# Reading an antibody interface on an ABM domain

Start with a glutamate. It sits on a target helix just before a short loop, and side chains from both antibody chains converge on it. Our target is an ABM domain-containing protein from the Terrabacteria group, and our binder is an antibody Fv. All structures here come from a model, and the binding effects are predicted from them rather than measured.

The target: MEHVRIATYEIKKGSFQEIADVAKTGMLRTFQEQPGFIRYGLADLGDKTCLSLSLWETRHAADSSVPVAANWVREHMSDRVELRSSLIGDFAFNEGTLAKV

The starting Fv: VH: EVQLQESGPSLVKPSQTLSLTCSVTGDSISRNFWSWIRKFPGNKLEYMGYIHIGGYTYYHPSLKSRISITRDTSKNQHYLQLSSVTTEDTATYYCANIHLEYWGEGTLVTVSA VL: DIVLTQSPATLSVTPGDSVSLSCRASQSVLDHLHWYQQKSHESPRLLIKYATERESGIPSRFSGSGSGTDFTLSINSVETEDFGMYFCQQRFRGRNTFGGGTKLEIK

Here is the predicted structure of the unmutated complex.
């Protein structure tokens, strides 16, 4: 059972790639230490907007990820991005074409 | 510089509740994860649990029924309670941040009749 | 839970020797493996974080390597202040565990 957290940020300073490089090392490592972490992705949406997507094993893990993410952004990205939306949802389905190993 | 200091009784009787306080200076406890670790005789370390930055708690499964970690952000302190102690709970107890970069000095707690 | 197995349990050396301490994880922890030193009557001290990143103030004779399940702490030219206990620790997915430790002692 997978739970998704979706957040959008406005990029205030720097390029998307600069933000993504820092997030790949810093935010990913932070999430990897959290119970229930499954997956993290950051996508460029254009127009100085980026999407943060993370998947969690439980609703509790997804909920607890929100203050973790907010703190990391405050400590490392406070002048570069601004949170615009944050939502948590439950997948009705999450299917792909490749078998899991 | 972040500093941590454990305080509480050094002797506890079996079946009682062990209560320890960790006082933190140099940072707000609401901005971090705070951990309790103990070292048994024989130099074995056990990670007991932590309180999450958002106030959620996570505990070692073997302690889950007996452990409580809480915090008081106004006093900048976090607390360990371990109920129904036995002599097997005799250890040096440390508080630390989640990344275990900052450790308290440790406090020896002996459980003895 | 993720079990960390350290070997050897005890390592007897003369100052100036170079040594390697092993930590093996029962499942992959990626690079989330950390090394600590604990001397008698002291609190543990972080040496290496994330398998290879030396903590500020740690002498360059300490280095870490490995990823996944197999990790090594190396000490080049052991000094007298290096004797004591060494622990590996991991925090992958909230499963915080320590290895059983390696005692580094004077021969």
């Amino acid at each position: 059972m997978e739970h998704v957290r979706i957040a959008t940020y406005e990029i205030k300073k720097g390029s998307f790639q600069e933000i993504a490089d820092v997030a790949k090392t810093g935010m990913l490592r932070t999430f990897q230490e959290q119970p229930g972490f499954i997956r993290y992705g950051l996508a460029d949406l254009g127009d100085k907007t980026c999407l943060s997507l993370s998947l969690w094993e439980t609703r509790h893990a997804a909920d607890s990820s929100v203050p973790v993410a907010a703190n990391w952004v405050r400590e490392h990205m406070s002048d570069r991005v601004e949170l615009r939306s944050s939502l948590i949802g439950d997948f009705a389905f999450n299917e792909g074409t490749l078998a899991k190993v | 510089e972040v500093q941590l200091q454990e305080s509480g009784p050094s002797l506890v009787k079996p079946s009682q509740t062990l209560s320890l306080t960790c006082s933190v200076t140099g940072d707000s406890i609401s901005r971090n994860f705070w951990s309790w670790i103990r070292k048994f005789p024989g130099n074995k370390l056990e990670y007991m649990g932590y309180i999450h930055i958002g106030g959620y708690t996570y505990y070692h499964p073997s302690l889950k029924s007996r452990i409580s970690i809480t915090r008081d952000t106004s006093k900048n302190q976090h607390y360990l309670q371990l109920s129904s102690v036995t002599t097997e709970d005799t250890a040096t107890y440390y508080c630390a941040n989640i990344h275990l970069e900052y450790w308290g000095e440790g406090t020896l707690v002996t459980v003895s009749a | 839970d993720i079990v960390l197995t350290q070997s050897p349990a005890t390592l007897s050396v003369t100052p100036g020797d170079s040594v390697s301490l092993s930590c093996r994880a029962s499942q992959s922890v990626l690079d989330h493996l950390h090394w600590y030193q604990q001397k008698s009557h002291e609190s543990p001290r972080l040496l290496i974080k994330y398998a290879t990143e030396r903590e500020s103030g740690i002498p360059s004779r300490f280095s870490g390597s490995g990823s996944g399940t197999d990790f090594t702490l190396s000490i080049n030219s052991v000094e007298t202040e290096d004797f004591g206990m060494y622990f590996c620790q991991q925090r992958f997915r909230g499963r915080n565990t320590f290895g059983g430790g390696t005692k580094l002692e004077i021969k």

Numbering runs sequentially along each chain. Binder residues carry VH or VL, and the rest belong to the target. Our glutamate is E33, and the starting design is the current lead.

## Around S64 and E33

We begin with VH H52→K, VL H32→Q and VL F92→Q. VH H52 hydrogen-bonds to the S64 backbone and packs against S64 and V68. VL H32 lies against R29, Q32 and E33, hydrogen-bonding to Q32, which VL F92 grazes. This candidate comes out far behind in the prediction. No reliable pose emerges; losing both rings at the histidine positions may cost too much packing.

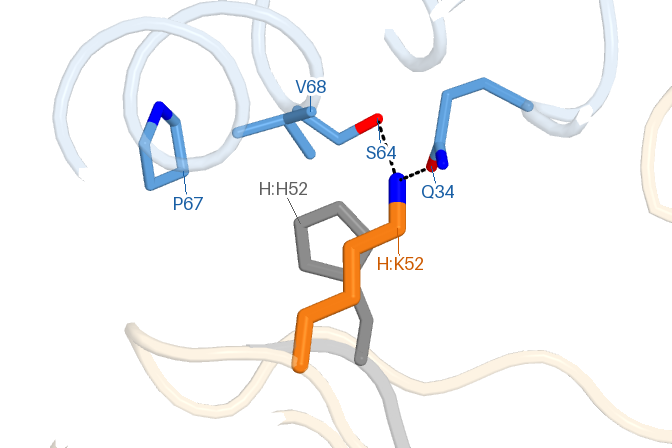
VH H52→K near S64 and V68, with the old side chain gray, the new one orange and target residues blue. The close-ups each come from a single predicted structure, whose polar contacts are dashed; some don't hold up in repeat predictions, and the text doesn't count them.

Next come VL R93→E and VL G94→W, whose original residues make backbone-to-backbone hydrogen bonds with Q32 and E33, respectively. We expect a much weaker binder, and the model cannot place it confidently. Tryptophan may not fit where glycine approaches so closely, and glutamate brings negative charge toward E57.

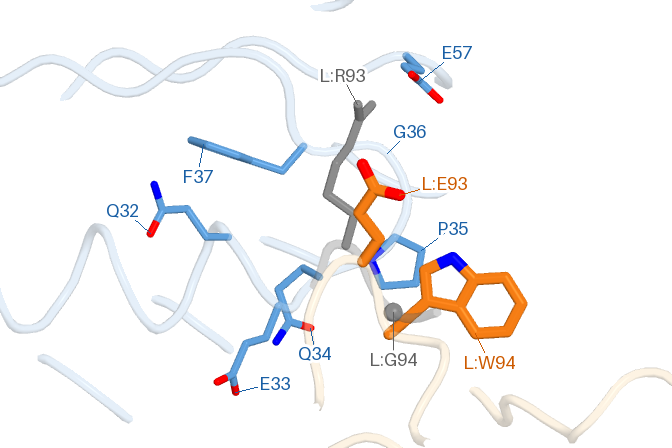
VL R93→E and VL G94→W beside Q32, E33 and E57.

Now take VH H52→F, VH Y56→G and VL H32→F. The histidines hydrogen-bond to S64 and Q32, while VH Y56 rests on H60 and S64. The prediction puts this far behind, with an uncertain pose. Phenylalanine cannot make those bonds, and glycine offers no side chain for packing.

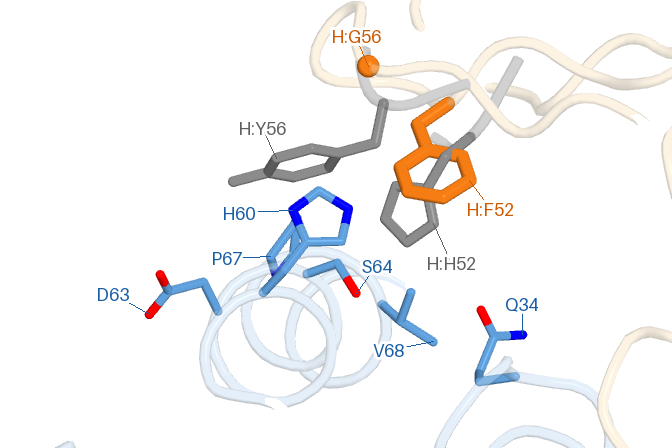
VH H52→F and VH Y56→G near H60, S64 and V68, overlaid on the earlier pose.

Consider VH R31→I, VH H52→Y and VL R93→T. These residues touch R74, the S64–V68 patch and the Q32 backbone, respectively. The candidate is expected to be a weaker binder. Threonine keeps the backbone bond, but isoleucine makes no steady contact and tyrosine lies on P67, without the bond to S64. The larger ring may shift its loop, since VH I53 loses P67 and N71.

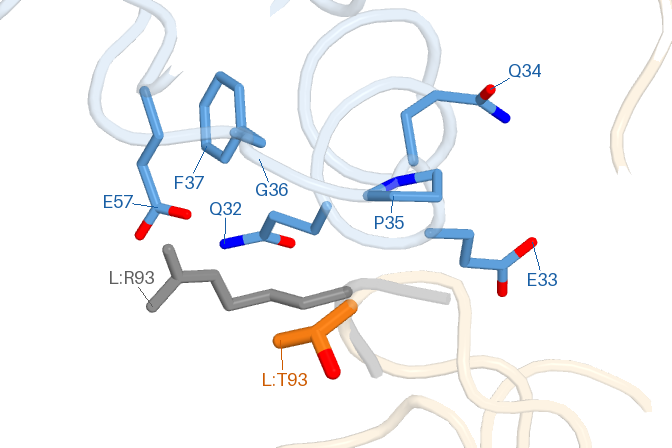
VL R93→T beside Q32 and E33.

## R29 and the S64 helix

Here we have VH R31→S, VH Y56→N and VL Y50→R. VH R31 touches R74, VH Y56 covers H60 and S64, and VL Y50 packs on R29 while hydrogen-bonding to E33. This one falls far behind in the prediction and has no dependable pose. Arginine facing R29 could be repelled, and asparagine covers less surface than tyrosine.

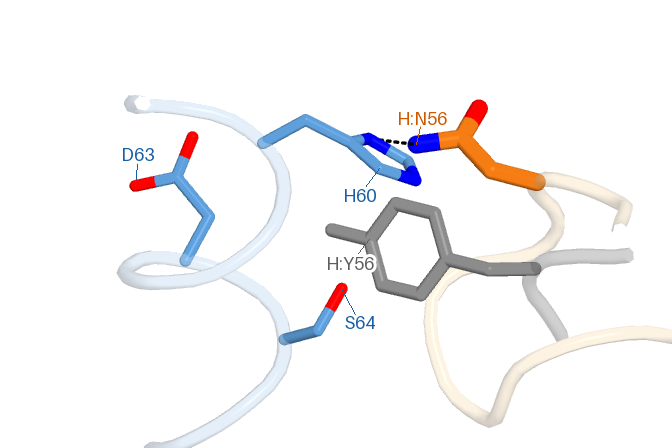
VH Y56→N near H60, D63 and S64.

Pair VH H52→Y with VL Y50→R, replacing the residues that bond to S64 and E33. A much weaker binder is expected, again without a trustworthy pose. Both candidates carrying VL R50 behave this way, consistent with repulsion from R29, though neither isolates it.

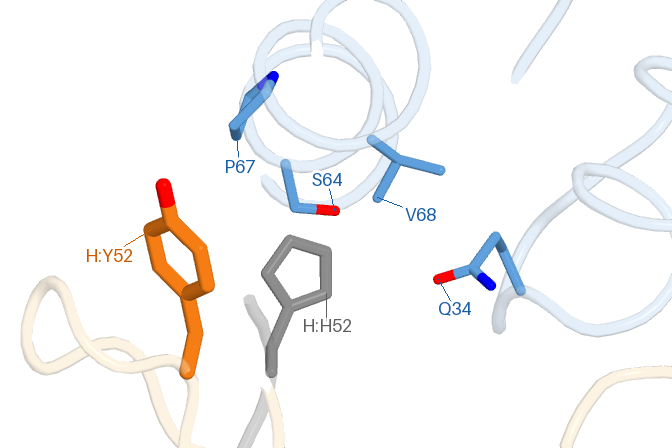
VH H52→Y near S64, P67 and V68, overlaid on the earlier pose.

The next changes are VH R31→D, VH Y56→I and VH Y58→D. The arginine sits against the like-charged R74, VH Y56 against H60 and S64, and VH Y58 packs on P35 and hydrogen-bonds to S64. The candidate comes out behind in the prediction. All the replacements merely brush the target, and VH H52 loses its contacts. Aspartate may be too short to pair with R74.

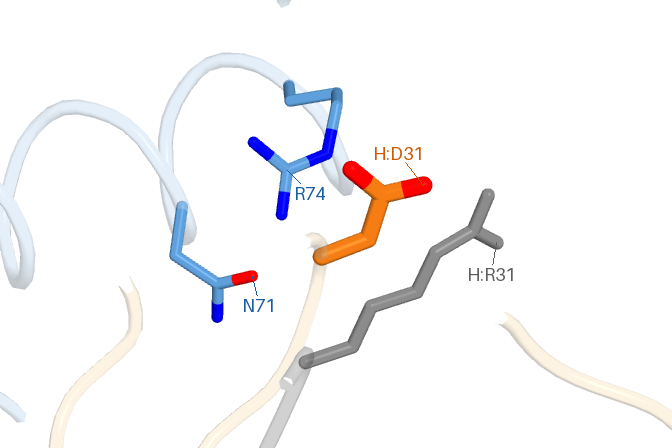
VH R31→D near N71 and R74.

Now try VH H52→N and VH I53→P. The histidine touches S64 and V68, and the isoleucine P67, V68 and N71. This is expected to be a stronger binder and becomes the current lead. Asparagine keeps the S64 backbone bond, and proline packs on P67 and N71. VH Y56 gains D63 and P67, and VH N32 bonds to N71. A compact, stiffer loop may seat better against the helix.

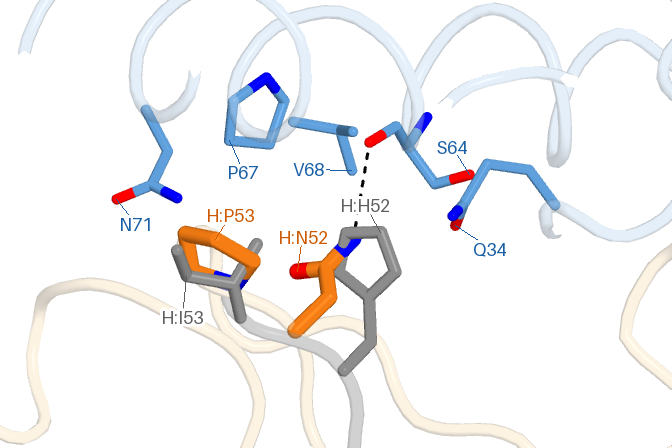
VH H52→N and VH I53→P along S64, P67, V68 and N71.

## R74 and the charged contacts

From that lead, we make VH R31→L and VH N52→H, altering contacts with R74 and with S64 and V68. The prediction leaves this far behind. Leucine finds no steady partner. Histidine keeps the S64 bond, but VH P53 loses N71 and VH Y56 loses P67, so the ring may crowd the proline-containing loop.

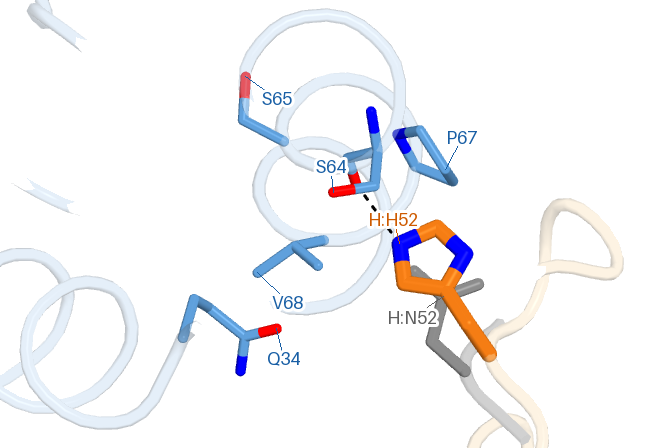
VH N52→H near S64, P67 and V68.

Then come VH R31→Q, VL Y50→D and VL R91→K. VH R31 touches R74, VL Y50 touches R29 and E33, and VL R91 forms a salt bridge with E33. We expect a weaker binder. Glutamine hydrogen-bonds to N71 and R74, and lysine keeps the bridge. Aspartate pairs with R29 but sits near the like-charged E33, while VL E53 loses its own bridge to R29. That exchange may offset the gains.

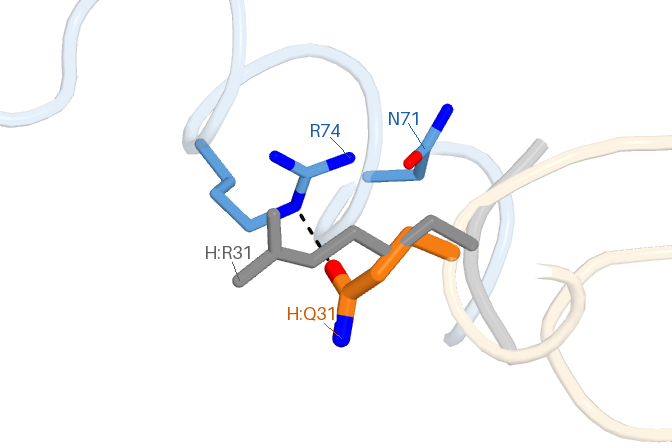
VH R31→Q beside N71 and R74.

## The P35 loop and its neighbors

Take VH Y58→L and VL R93→I. In the current lead, the tyrosine only skims P35, while the arginine bonds to the Q32 and F37 backbones and forms a salt bridge with E57. This comes out far behind in the prediction. Leucine packs on P35, but isoleucine keeps only the Q32 bond, and hydrogen bonds to E33 disappear elsewhere. The arginine's reach and charge probably matter.

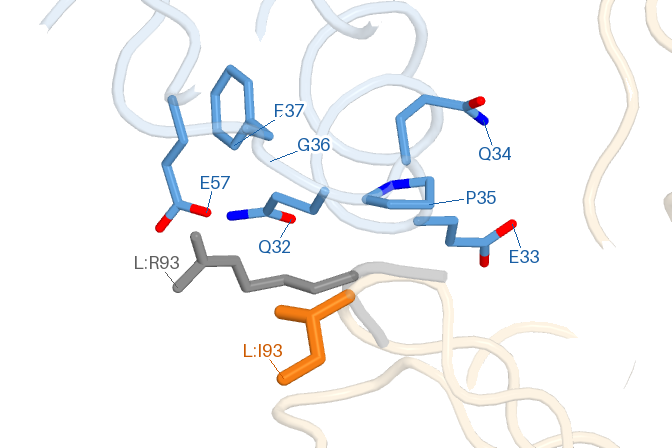
VL R93→I near Q32, F37 and E57.

We turn to VH P53→I, VH Y56→F and VL R93→V. The proline touches P67 and N71; the tyrosine H60, D63, S64 and P67; the arginine Q32, F37 and E57. The candidate is expected to be a much weaker binder, and its placement is unresolved. Valine cannot bridge to E57, and isoleucine may loosen the VH loop.

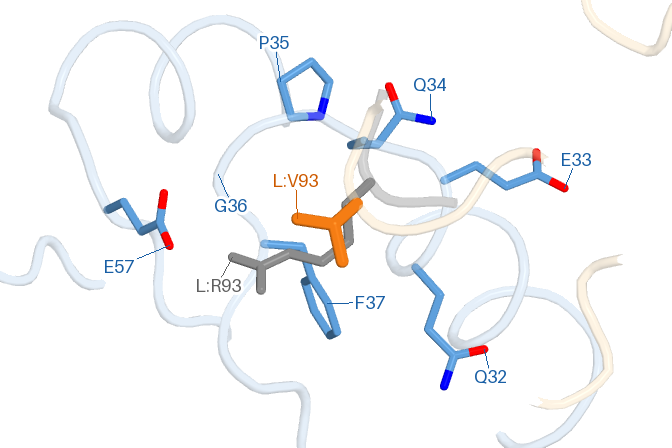
VL R93→V near Q32, F37 and E57, overlaid on the earlier pose.

What about VH Y50→I and VL F92→T? The tyrosine lightly touches Q34 and P35, and the phenylalanine Q32. The pair lands behind in the prediction. Isoleucine has no steady contact, threonine grazes Q32 and E33, and VH N32 loses its N71 bond. These contacts explain little; the rings may support nearby loops.

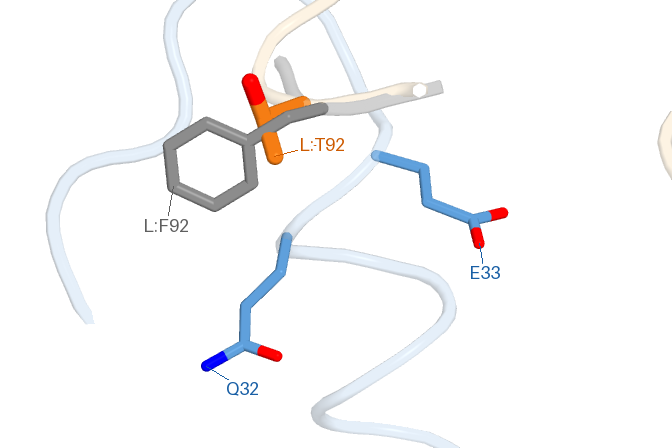
VL F92→T beside Q32 and E33.

Next are VL F92→R, at that light Q32 contact, and VL R93→S, at the residue reaching Q32, F37 and E57. A weaker binder is expected. The new arginine only brushes Q32, and serine keeps just the Q32 backbone bond. Moving the charge one position apparently cannot replace the links to F37 and E57.

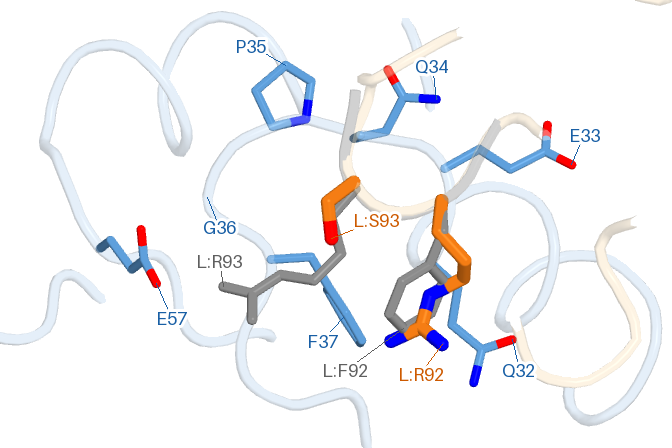
VL F92→R and VL R93→S near Q32, F37 and E57.

## CDR-H2, CDR-H3 and the R29 helix

Consider VH G54→E and VH Y56→I. Glycine just meets P67, while tyrosine spans H60, D63, S64 and P67. In the prediction, this comes out far behind. Glutamate packs on P67, but isoleucine retains only H60, and VH N52 loses its S64 bond. Added bulk and lost ring surface may together unseat the loop.

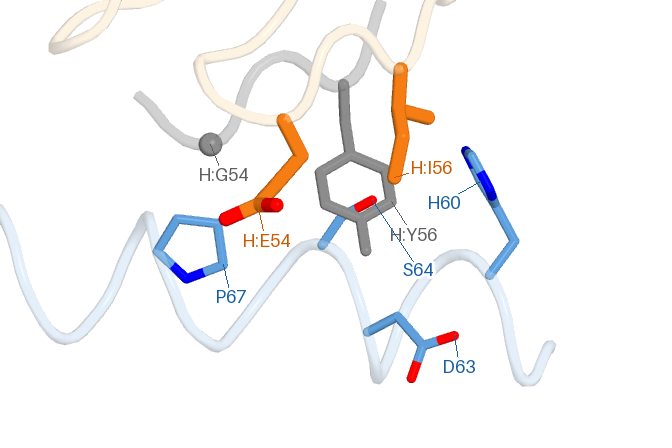
VH G54→E and VH Y56→I near H60, D63, S64 and P67.

Now we make VH Y58→N and VH I98→K. The tyrosine skims P35, and the isoleucine has no steady target contact. This candidate comes out ahead in the prediction and becomes the current lead. Asparagine still grazes P35, and lysine lightly touches T30 and E33. Attraction to E33 might help, but such faint contacts leave the reason uncertain.

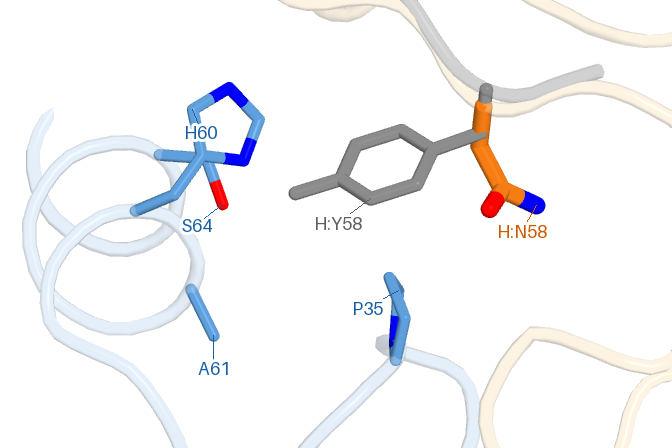
VH Y58→N near P35, H60 and S64.

To that lead we add VH E101→A, VL H32→L and VL E53→D. VH E101 has no steady contact, VL H32 packs on R29, Q32 and E33 and bonds to Q32, and VL E53 bridges to R29. We expect a stronger binder, and all these changes are kept. Alanine stays clear, aspartate preserves the bridge, and leucine keeps the packing without the hydrogen bond. VL H34 now bonds to E33 in place of VH H99 and VL Y50, and VL L30 gains Q32. Leucine may suit the nonpolar stems of those target side chains.

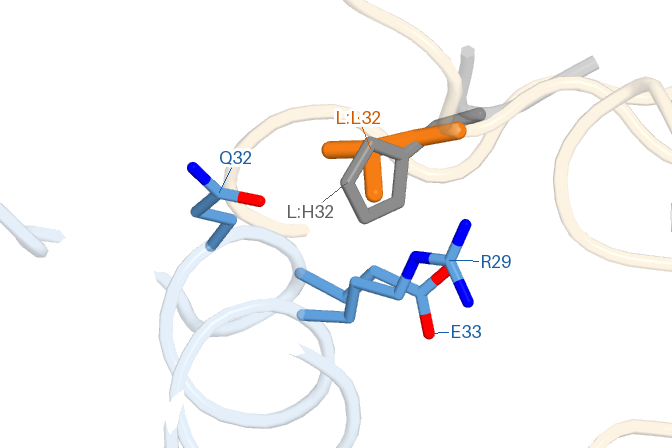
VL H32→L against R29, Q32 and E33.

## What the target wants

This last candidate is the best overall, far ahead of the start in the prediction and with a confidently modelled interface. It carries VH H52→N, I53→P, Y58→N, I98→K and E101→A, plus VL H32→L and E53→D.

Its sequence: VH: EVQLQESGPSLVKPSQTLSLTCSVTGDSISRNFWSWIRKFPGNKLEYMGYINPGGYTNYHPSLKSRISITRDTSKNQHYLQLSSVTTEDTATYYCANKHLAYWGEGTLVTVSA VL: DIVLTQSPATLSVTPGDSVSLSCRASQSVLDLLHWYQQKSHESPRLLIKYATDRESGIPSRFSGSGSGTDFTLSINSVETEDFGMYFCQQRFRGRNTFGGGTKLEIK

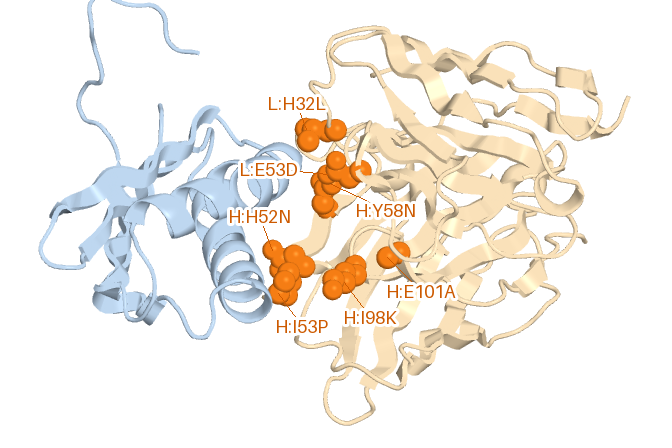
The final complex, with the target pale blue, the binder pale orange and side chains that differ from the start as orange spheres.

Because changes always come in groups, each preference is an inference. Around E33, the predictions favor a positive partner at VL 91, a hydrogen-bonding VL H34, and packing from VL L32 and VL Y50. R29 takes acidic partners at VL 31 and 53. VL G94 holds the E33 backbone, while a long, positive VL R93 reaches F37 and E57.

Along the S64 helix, they favor a small polar VH N52, a rigid VH P53 and the broad ring of VH Y56, with VH F33 covering Q34 and V68. No candidate replacing VH R31 comes out ahead, despite its like-charged neighbor R74.

They argue against either charge at VL 50, bulk at VH 52, VH 54 or VL 94, and shortening VH Y56 or VL R93.